A site built mostly from β-strands posed a mixed chemical problem: a binder had to cover nonpolar side chains while accommodating the glutamates, glutamines and threonines among them. The target was a DUF1934 domain-containing protein, and the binder a helical minibinder of 65 residues. All structures and outcomes came from computing and comparing predicted complexes, and none was measured.

Target: MIRVHTKIIQAGETLQTELEAKIESIEWKVENEQLALSYQEKETQTKVDLLVSNGEIQLFRKGEVASQLLFQHQKKTKGRYQLAQGQEILFEIKTKNVEVSSDWKKISFEYQLSQLGENLGEFTVNMEILKENIVQ

Starting binder: MTREERRRARVEARIRRVFGVKDPRLVASLYEAAHRYYKRIREEQGPLSDPQADVAYLNYLLEPP

The two are predicted to dock like this:
């Protein structure tokens, strides 16, 4: 099981969300020192894949909008969003922090998303892996 | 125009602007997916203000997790 809390701040408004999902796969990847996990959001049927390392998260969503997001601690990166018919849109990601607990069961990151200088929101994400043993 | 119709118009305009979508059928499809997400949030948290609802719609399209 994974629990995901997200706090969104946009235009002075705050929204918080929470989901719980069954982890479909979880694996420690020795060659890259990465935790790989996947889950599905039942309401949207969106599949989410994560690759987690110290200071970096790669996130892949496959649903109505497919996305590839890279978060690097205190760095700017790009987010790729792919729509039907192959249309691709790029956003800028400014990551404030990426933190992973020593047991790899708590993953936290904060970032700002923007497009052509327009702030699209500030996001704080906290993930907790429940009832799993991670073999390193 | 109803409150809900005005919100749909705002959300669809934002989808067109942020994602550069010109095809009205794709805009409608993205709106419907975001609307399902909005309904989930409303069910879990109760009524949202209009600005909070607008954030929920956009958040579905941009939310990484």
């Amino acid at each position: 099981m994974i629990r995901v809390h997200t706090k969104i701040i946009q235009a002075g408004e705050t929204l918080q969300t929470e989901l719980e999902a069954k982890i479909e796969s979880i694996e420690w990847k020795v060659e890259n020192e990465q935790l790989a996990l996947s889950y599905q959001e039942k309401e949207t049927q969106t599949k989410v894949d994560l690759l987690v390392s110290n200071g970096e998260i790669q996130l892949f969503r496959k649903g109505e909008v497919a996305s590839q997001l890279l978060f690097q601690h205190q760095k700017k990166t790009k987010g790729r969003y792919q729509l039907a018919q192959g249309q691709e849109i790029l956003f800028e990601i400014k990551t404030k922090n990426v933190e992973v607990s020593s047991d790899w069961k708590k993953i936290s990151f904060e970032y700002q998303l923007s497009q052509l200088g327009e702030n699209l929101g500030e996001f704080t994400v906290n993930m907790e892996i429940l009832k799993e043993n991670i073999v390193q | 125009m109803t409150r809900e119709e005005r919100r749909r118009a705002r959300v669809e305009a934002r989808i067109r602007r942020v994602f550069g979508v010109k095809d009205p059928r794709l805009v409608a499809s993205l709106y419907e997916a975001a609307h399902r997400y909005y309904k989930r949030i409303r069910e879990e948290q109760g009524p949202l203000s209009d600005p909070q609802a607008d954030v929920a719609y956009l958040n579905y399209l941009l939310e990484p997790p």

The first candidate, bearing Arg17 to Lys in helix 1, was predicted to stick to the target about as well as the starting design, which remained the running best. Arginine had formed a salt bridge with target Glu118, whereas the shorter lysine only grazed that residue and Gln115. The bridge seemed to contribute little.

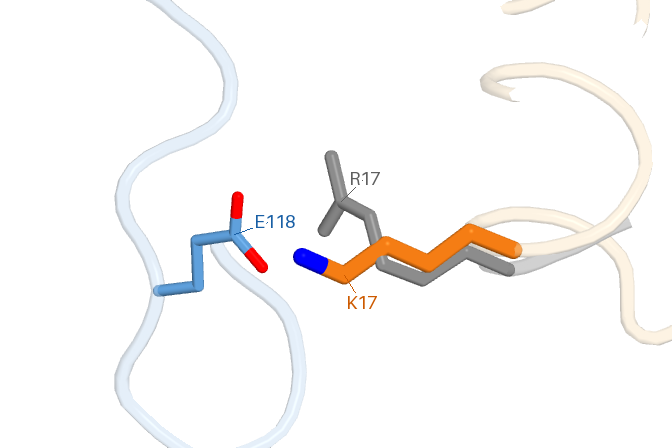
Arg17 to Lys, with the old side chain gray, the new one orange and target Glu118 blue. Here and below, any dashes link polar atoms that lie close in one sampled model; some don't hold up in repeat predictions, and the text doesn't count them.

For predicted binding, Phe19 to Met in helix 1 was detrimental. The ring had rested against target Leu83 and Ile89, and the methionine variant could not be placed with confidence. A flexible chain was probably a poor substitute for a broad aromatic face on this nonpolar patch.

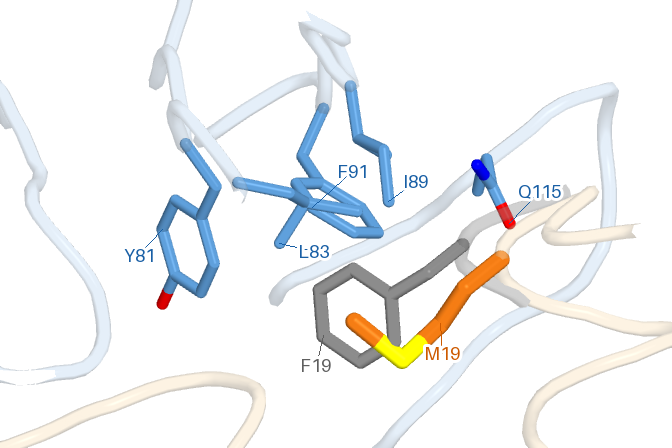
Phe19 to Met beside target Tyr81, Leu83, Ile89, Phe91 and Gln115.

Val18 to Ser, next door, meant likely worse binding in the model. Valine had touched target Phe91 and Leu120 and made a backbone hydrogen bond to Gln115. No reliable placement emerged with serine, whose small polar side chain presumably could not cover those hydrophobic residues.

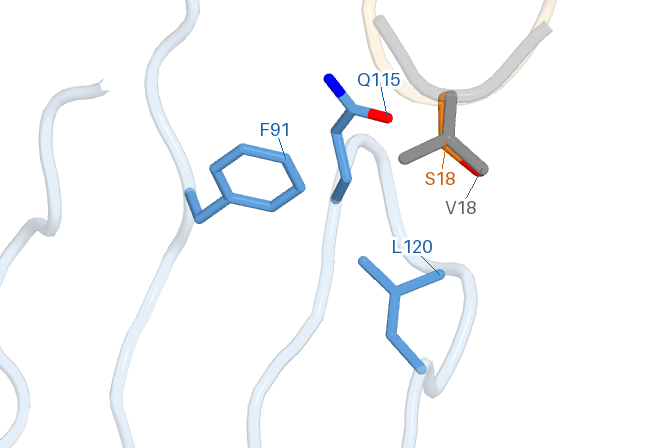
Val18 to Ser with target Phe91, Gln115 and Leu120.

By the model's reckoning, the Val18 to Leu variant was about as good a binder as the running best. Leucine kept the bond to target Gln115 and the contact with Leu120, though not Phe91. New contacts elsewhere, including binder Asp23 with target Gln85, brought no net advantage, so valine stayed.

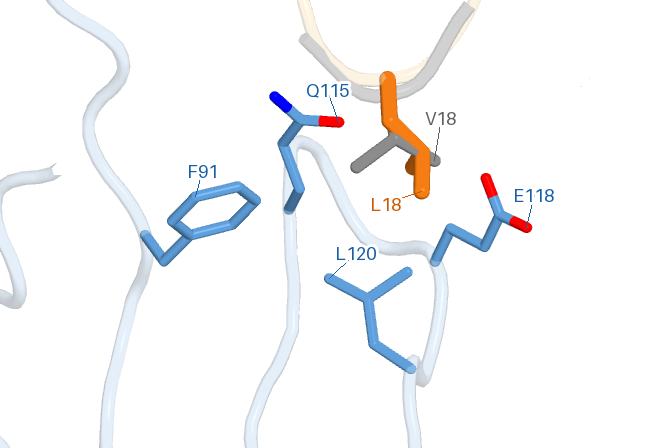
Val18 to Leu among target Phe91, Gln115, Glu118 and Leu120.

Glu63 to Ala, in the loop after helix 3, brought a large predicted gain in complex formation and was carried forward. Glutamate had only brushed target Arg61; alanine made a backbone hydrogen bond to it and lay against target Phe123. Binder Tyr60 and Leu61 also gained backbone bonds to Arg61, and binder Arg40 a salt bridge with target Glu41. Removing a carboxylate near an aromatic surface may have let this whole segment settle closer.

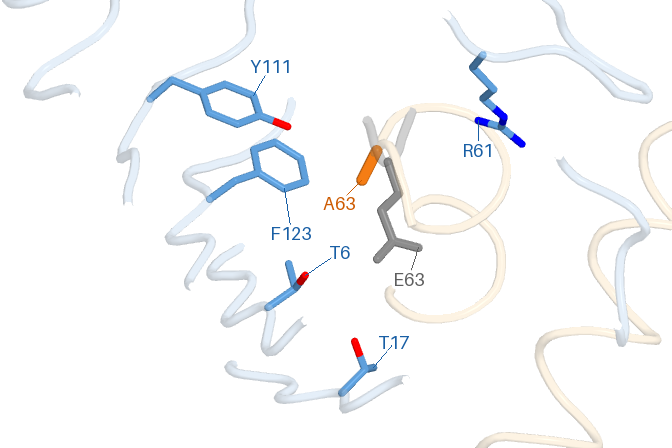
Glu63 to Ala near target Arg61, Tyr111 and Phe123.

The binder bearing Leu61 to Tyr in helix 3 was expected to stick less well than the running best and was set aside. Tyrosine kept the backbone bond to target Arg61, added one to Tyr81 and reached Val65. Binder Ala63, however, lost its bond to Arg61, which may have outweighed those additions.

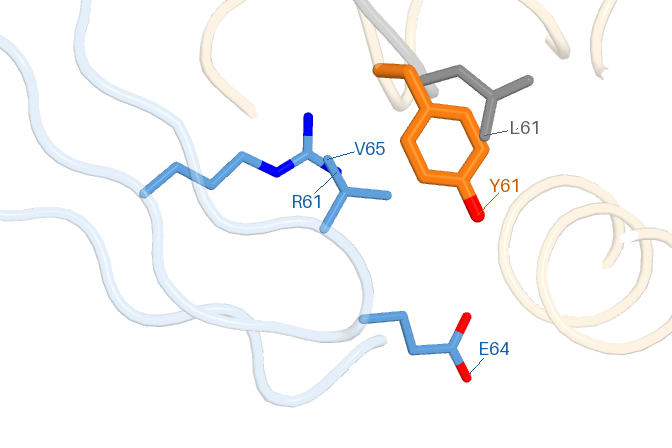
Leu61 to Tyr with target Arg61, Glu64 and Val65.

As far as modelled binding went, Asp23 to Glu was neutral, and aspartate stayed. This loop residue had hydrogen-bonded to target Gln85, which the longer glutamate scarcely reached. The bond appeared dispensable, as polar contacts competing with water often are.

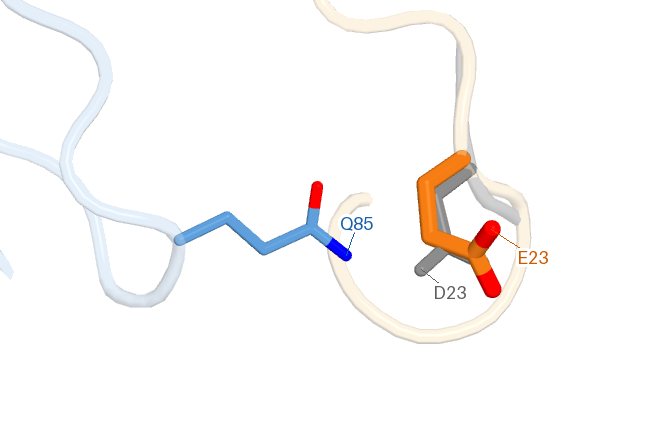
Asp23 to Glu beside target Gln85.

The prediction for Leu58 to Met in helix 3 was likely better binding, and the change joined the running best. Both side chains merely skimmed target Gln10, and binder Ala63 lost its backbone bond to target Arg61. These contacts did not explain the improvement.

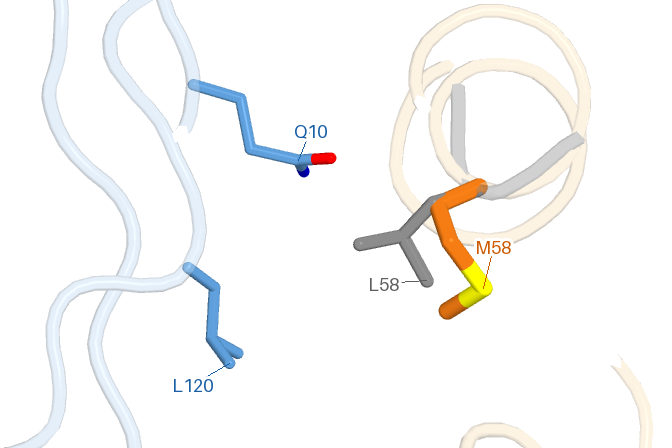
Leu58 to Met with target Gln10 and Leu120.

The model rated the Phe19 to Leu variant a weaker binder than the running best. Phenylalanine had by then engaged target Leu83, Ile89 and Phe91, with a backbone bond to Gln87. Leucine retained only Ile89 and Phe91, and binder Pro65 left target Thr46. Together with the methionine result, this suggested that the ring's size and shape mattered beyond hydrophobicity.

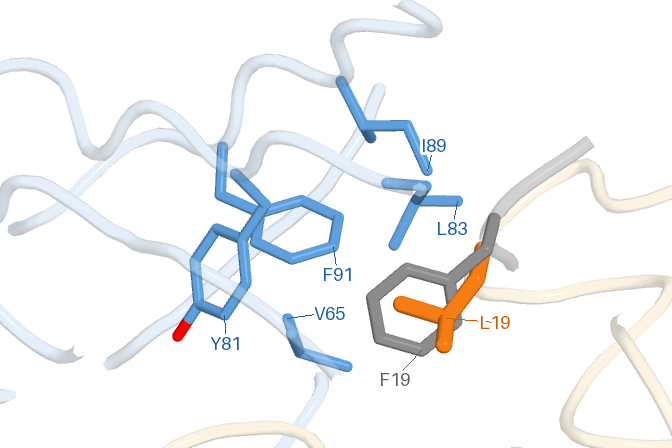
Phe19 to Leu among target Tyr81, Leu83, Ile89 and Phe91.

Asn59 to Phe in helix 3 made no real difference to computed complex formation and was not kept. Asparagine had contacted target Ile8; the ring also covered Thr6, Thr17 and Phe123, and binder Ala63 regained its bond to target Arg61. Why the broader contact brought no benefit was unclear.

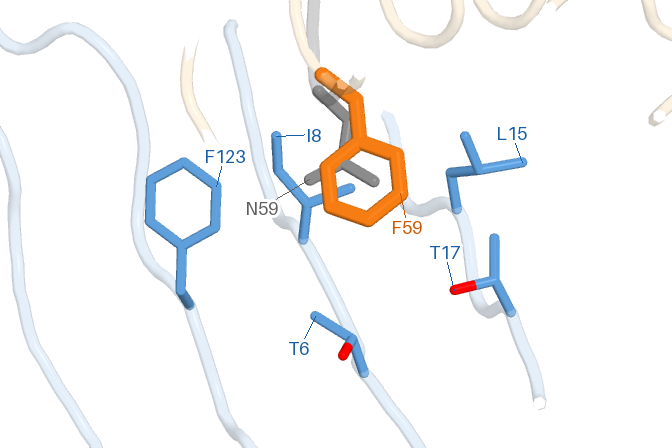
Asn59 to Phe with target Thr6, Ile8, Leu15, Thr17 and Phe123.

With Met58 now in place, the binder bearing Leu61 to Tyr was predicted to stick better than the running best, and replaced it. Where leucine had made a backbone bond to target Arg61, tyrosine lay against Arg61 and Val65 and made a backbone bond to Tyr81. Binder Phe19, Leu30 and Tyr37 gained contact with target Tyr81, Val65 and Leu19, respectively, while binder Leu26 left target Leu83 and binder Leu62 left target Tyr81 and Leu120. Only Met58 distinguished this candidate from the earlier tyrosine variant. Perhaps, with the Ala63 bond already gone, the ring no longer carried that cost.

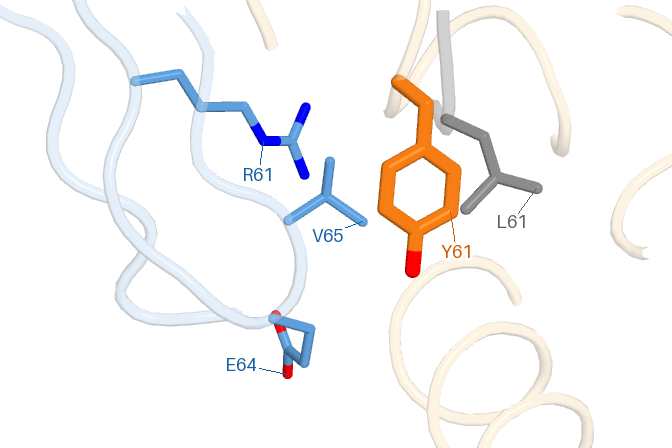
Leu61 to Tyr alongside target Arg61, Glu64 and Val65.

In terms of expected binding, Asn59 to Glu was neutral and was not adopted. Glutamate kept target Ile8, reached Thr6 and hydrogen-bonded to Thr17. Losses elsewhere may have offset this, since binder Val55 parted from target Gln10, and binder Tyr60 from target Thr44 and Thr46.

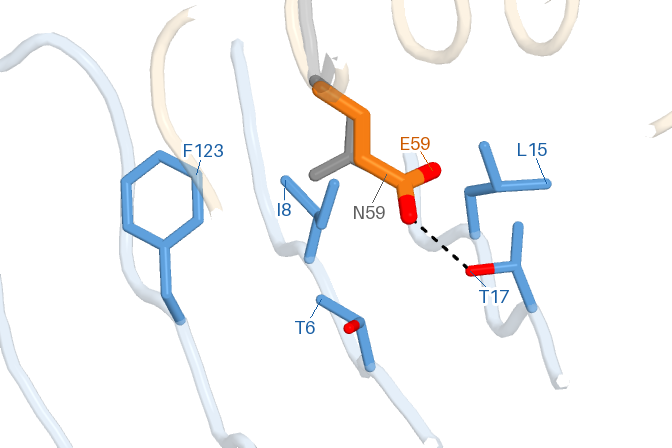
Asn59 to Glu near target Thr6, Ile8 and Thr17.

For Leu26 to Lys in helix 2, the forecast was far worse binding. Leucine had lightly touched target Gln85, whereas lysine formed a salt bridge with target Glu64 and a hydrogen bond to its backbone. Binder Ala33 and Arg36 lost their hold on Glu64, and binder Phe19 lost target Leu83. The new charge apparently competed for an acid that already had a partner, disturbing the surrounding interface.

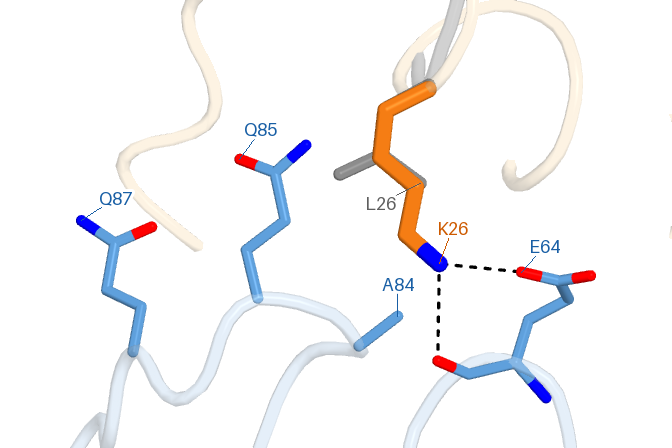
Leu26 to Lys with target Glu64, Ala84, Gln85 and Gln87.

As modelled, the Val18 to Met variant bound about as well as the running best, and valine again stayed. Methionine preserved the contacts with target Phe91 and Gln115 but gave up Leu120, which binder Leu62 picked up. Binder Tyr60 lost target Thr44 and Thr46. Position 18 seemed to need nonpolar character more than an exact shape.

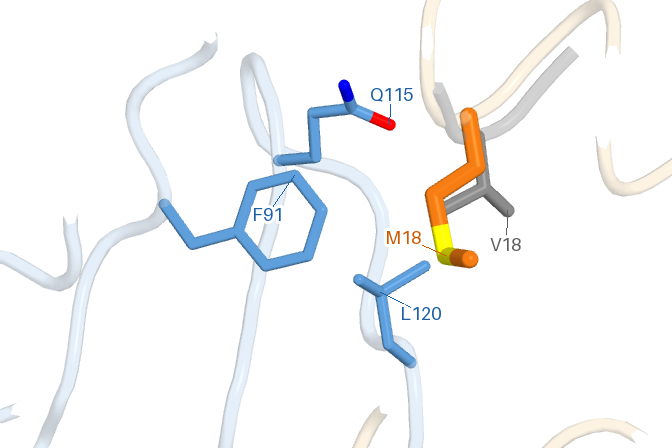
Val18 to Met beside target Phe91, Gln115 and Leu120.

Asn59 to Ser produced a computed gain in complex formation and was kept. Serine made only faint contact with target Ile8, against which asparagine had rested. Binder Leu48 lost target Leu15, and binder Tyr60 its hydrogen bond to target Thr44. The contacts offered no explanation, and simple relief of crowding was doubtful because bulky phenylalanine had been tolerated.

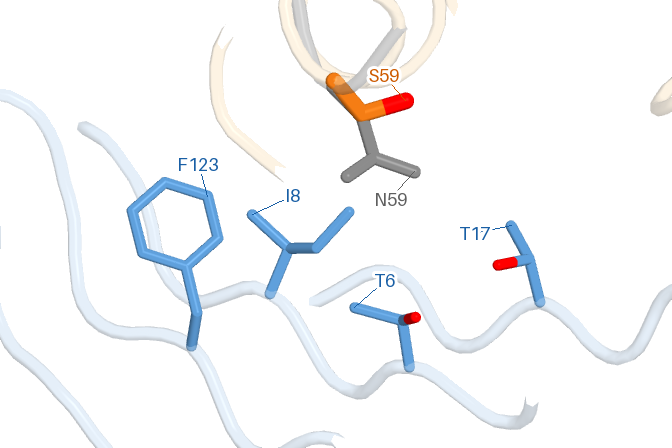
Asn59 to Ser among target Thr6, Ile8, Thr17 and Phe123.

The binder bearing Val21 to His, in the loop after helix 1, was predicted to hold about as well as the running best and was not retained. Valine had hardly met target Leu83 and Gln87; histidine leaned on the former and hydrogen-bonded to the latter. Binder Val18 lost target Leu120 and binder Phe19 lost target Phe91, possibly cancelling the benefit.

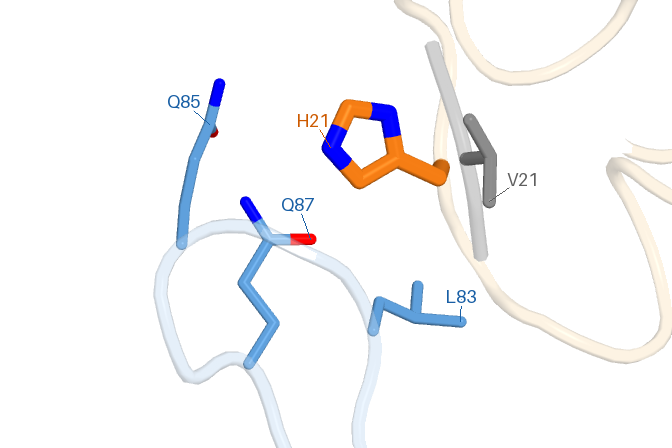
Val21 to His with target Leu83, Gln85 and Gln87.

The best design overall combined Glu63 to Ala, Leu58 to Met, Leu61 to Tyr and Asn59 to Ser. It was predicted to bind far better than the start, with a confidently modelled interface.

Final binder: MTREERRRARVEARIRRVFGVKDPRLVASLYEAAHRYYKRIREEQGPLSDPQADVAYMSYYLAPP

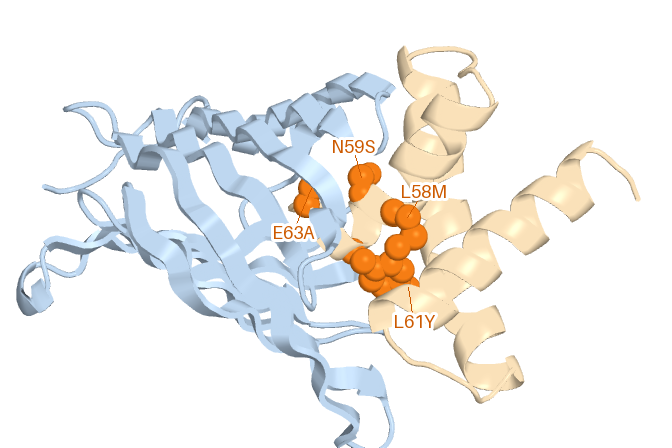
The final complex, with the target pale blue, the binder pale orange and the changed side chains as orange spheres.

The predictions favored a hydrophobic anchor in binder helix 1: a nonpolar residue at 18 by target Phe91 and Leu120, and phenylalanine at 19 against target Tyr81, Leu83 and Phe91. In helix 2, binder Arg36 and Arg40 paired with target Glu64 and Glu41, though neither arginine was varied. Around the end of helix 3, the preference was for methionine at 58, serine at 59 and, above all, a small uncharged alanine at 63 against target Phe123. Tyrosine at 61, by target Arg61 and Val65, was favored only alongside Met58. The predictions argued against a small polar residue at 18, losing the ring at 19 or placing lysine at 26, and extra contacts alone were a poor guide to improvement.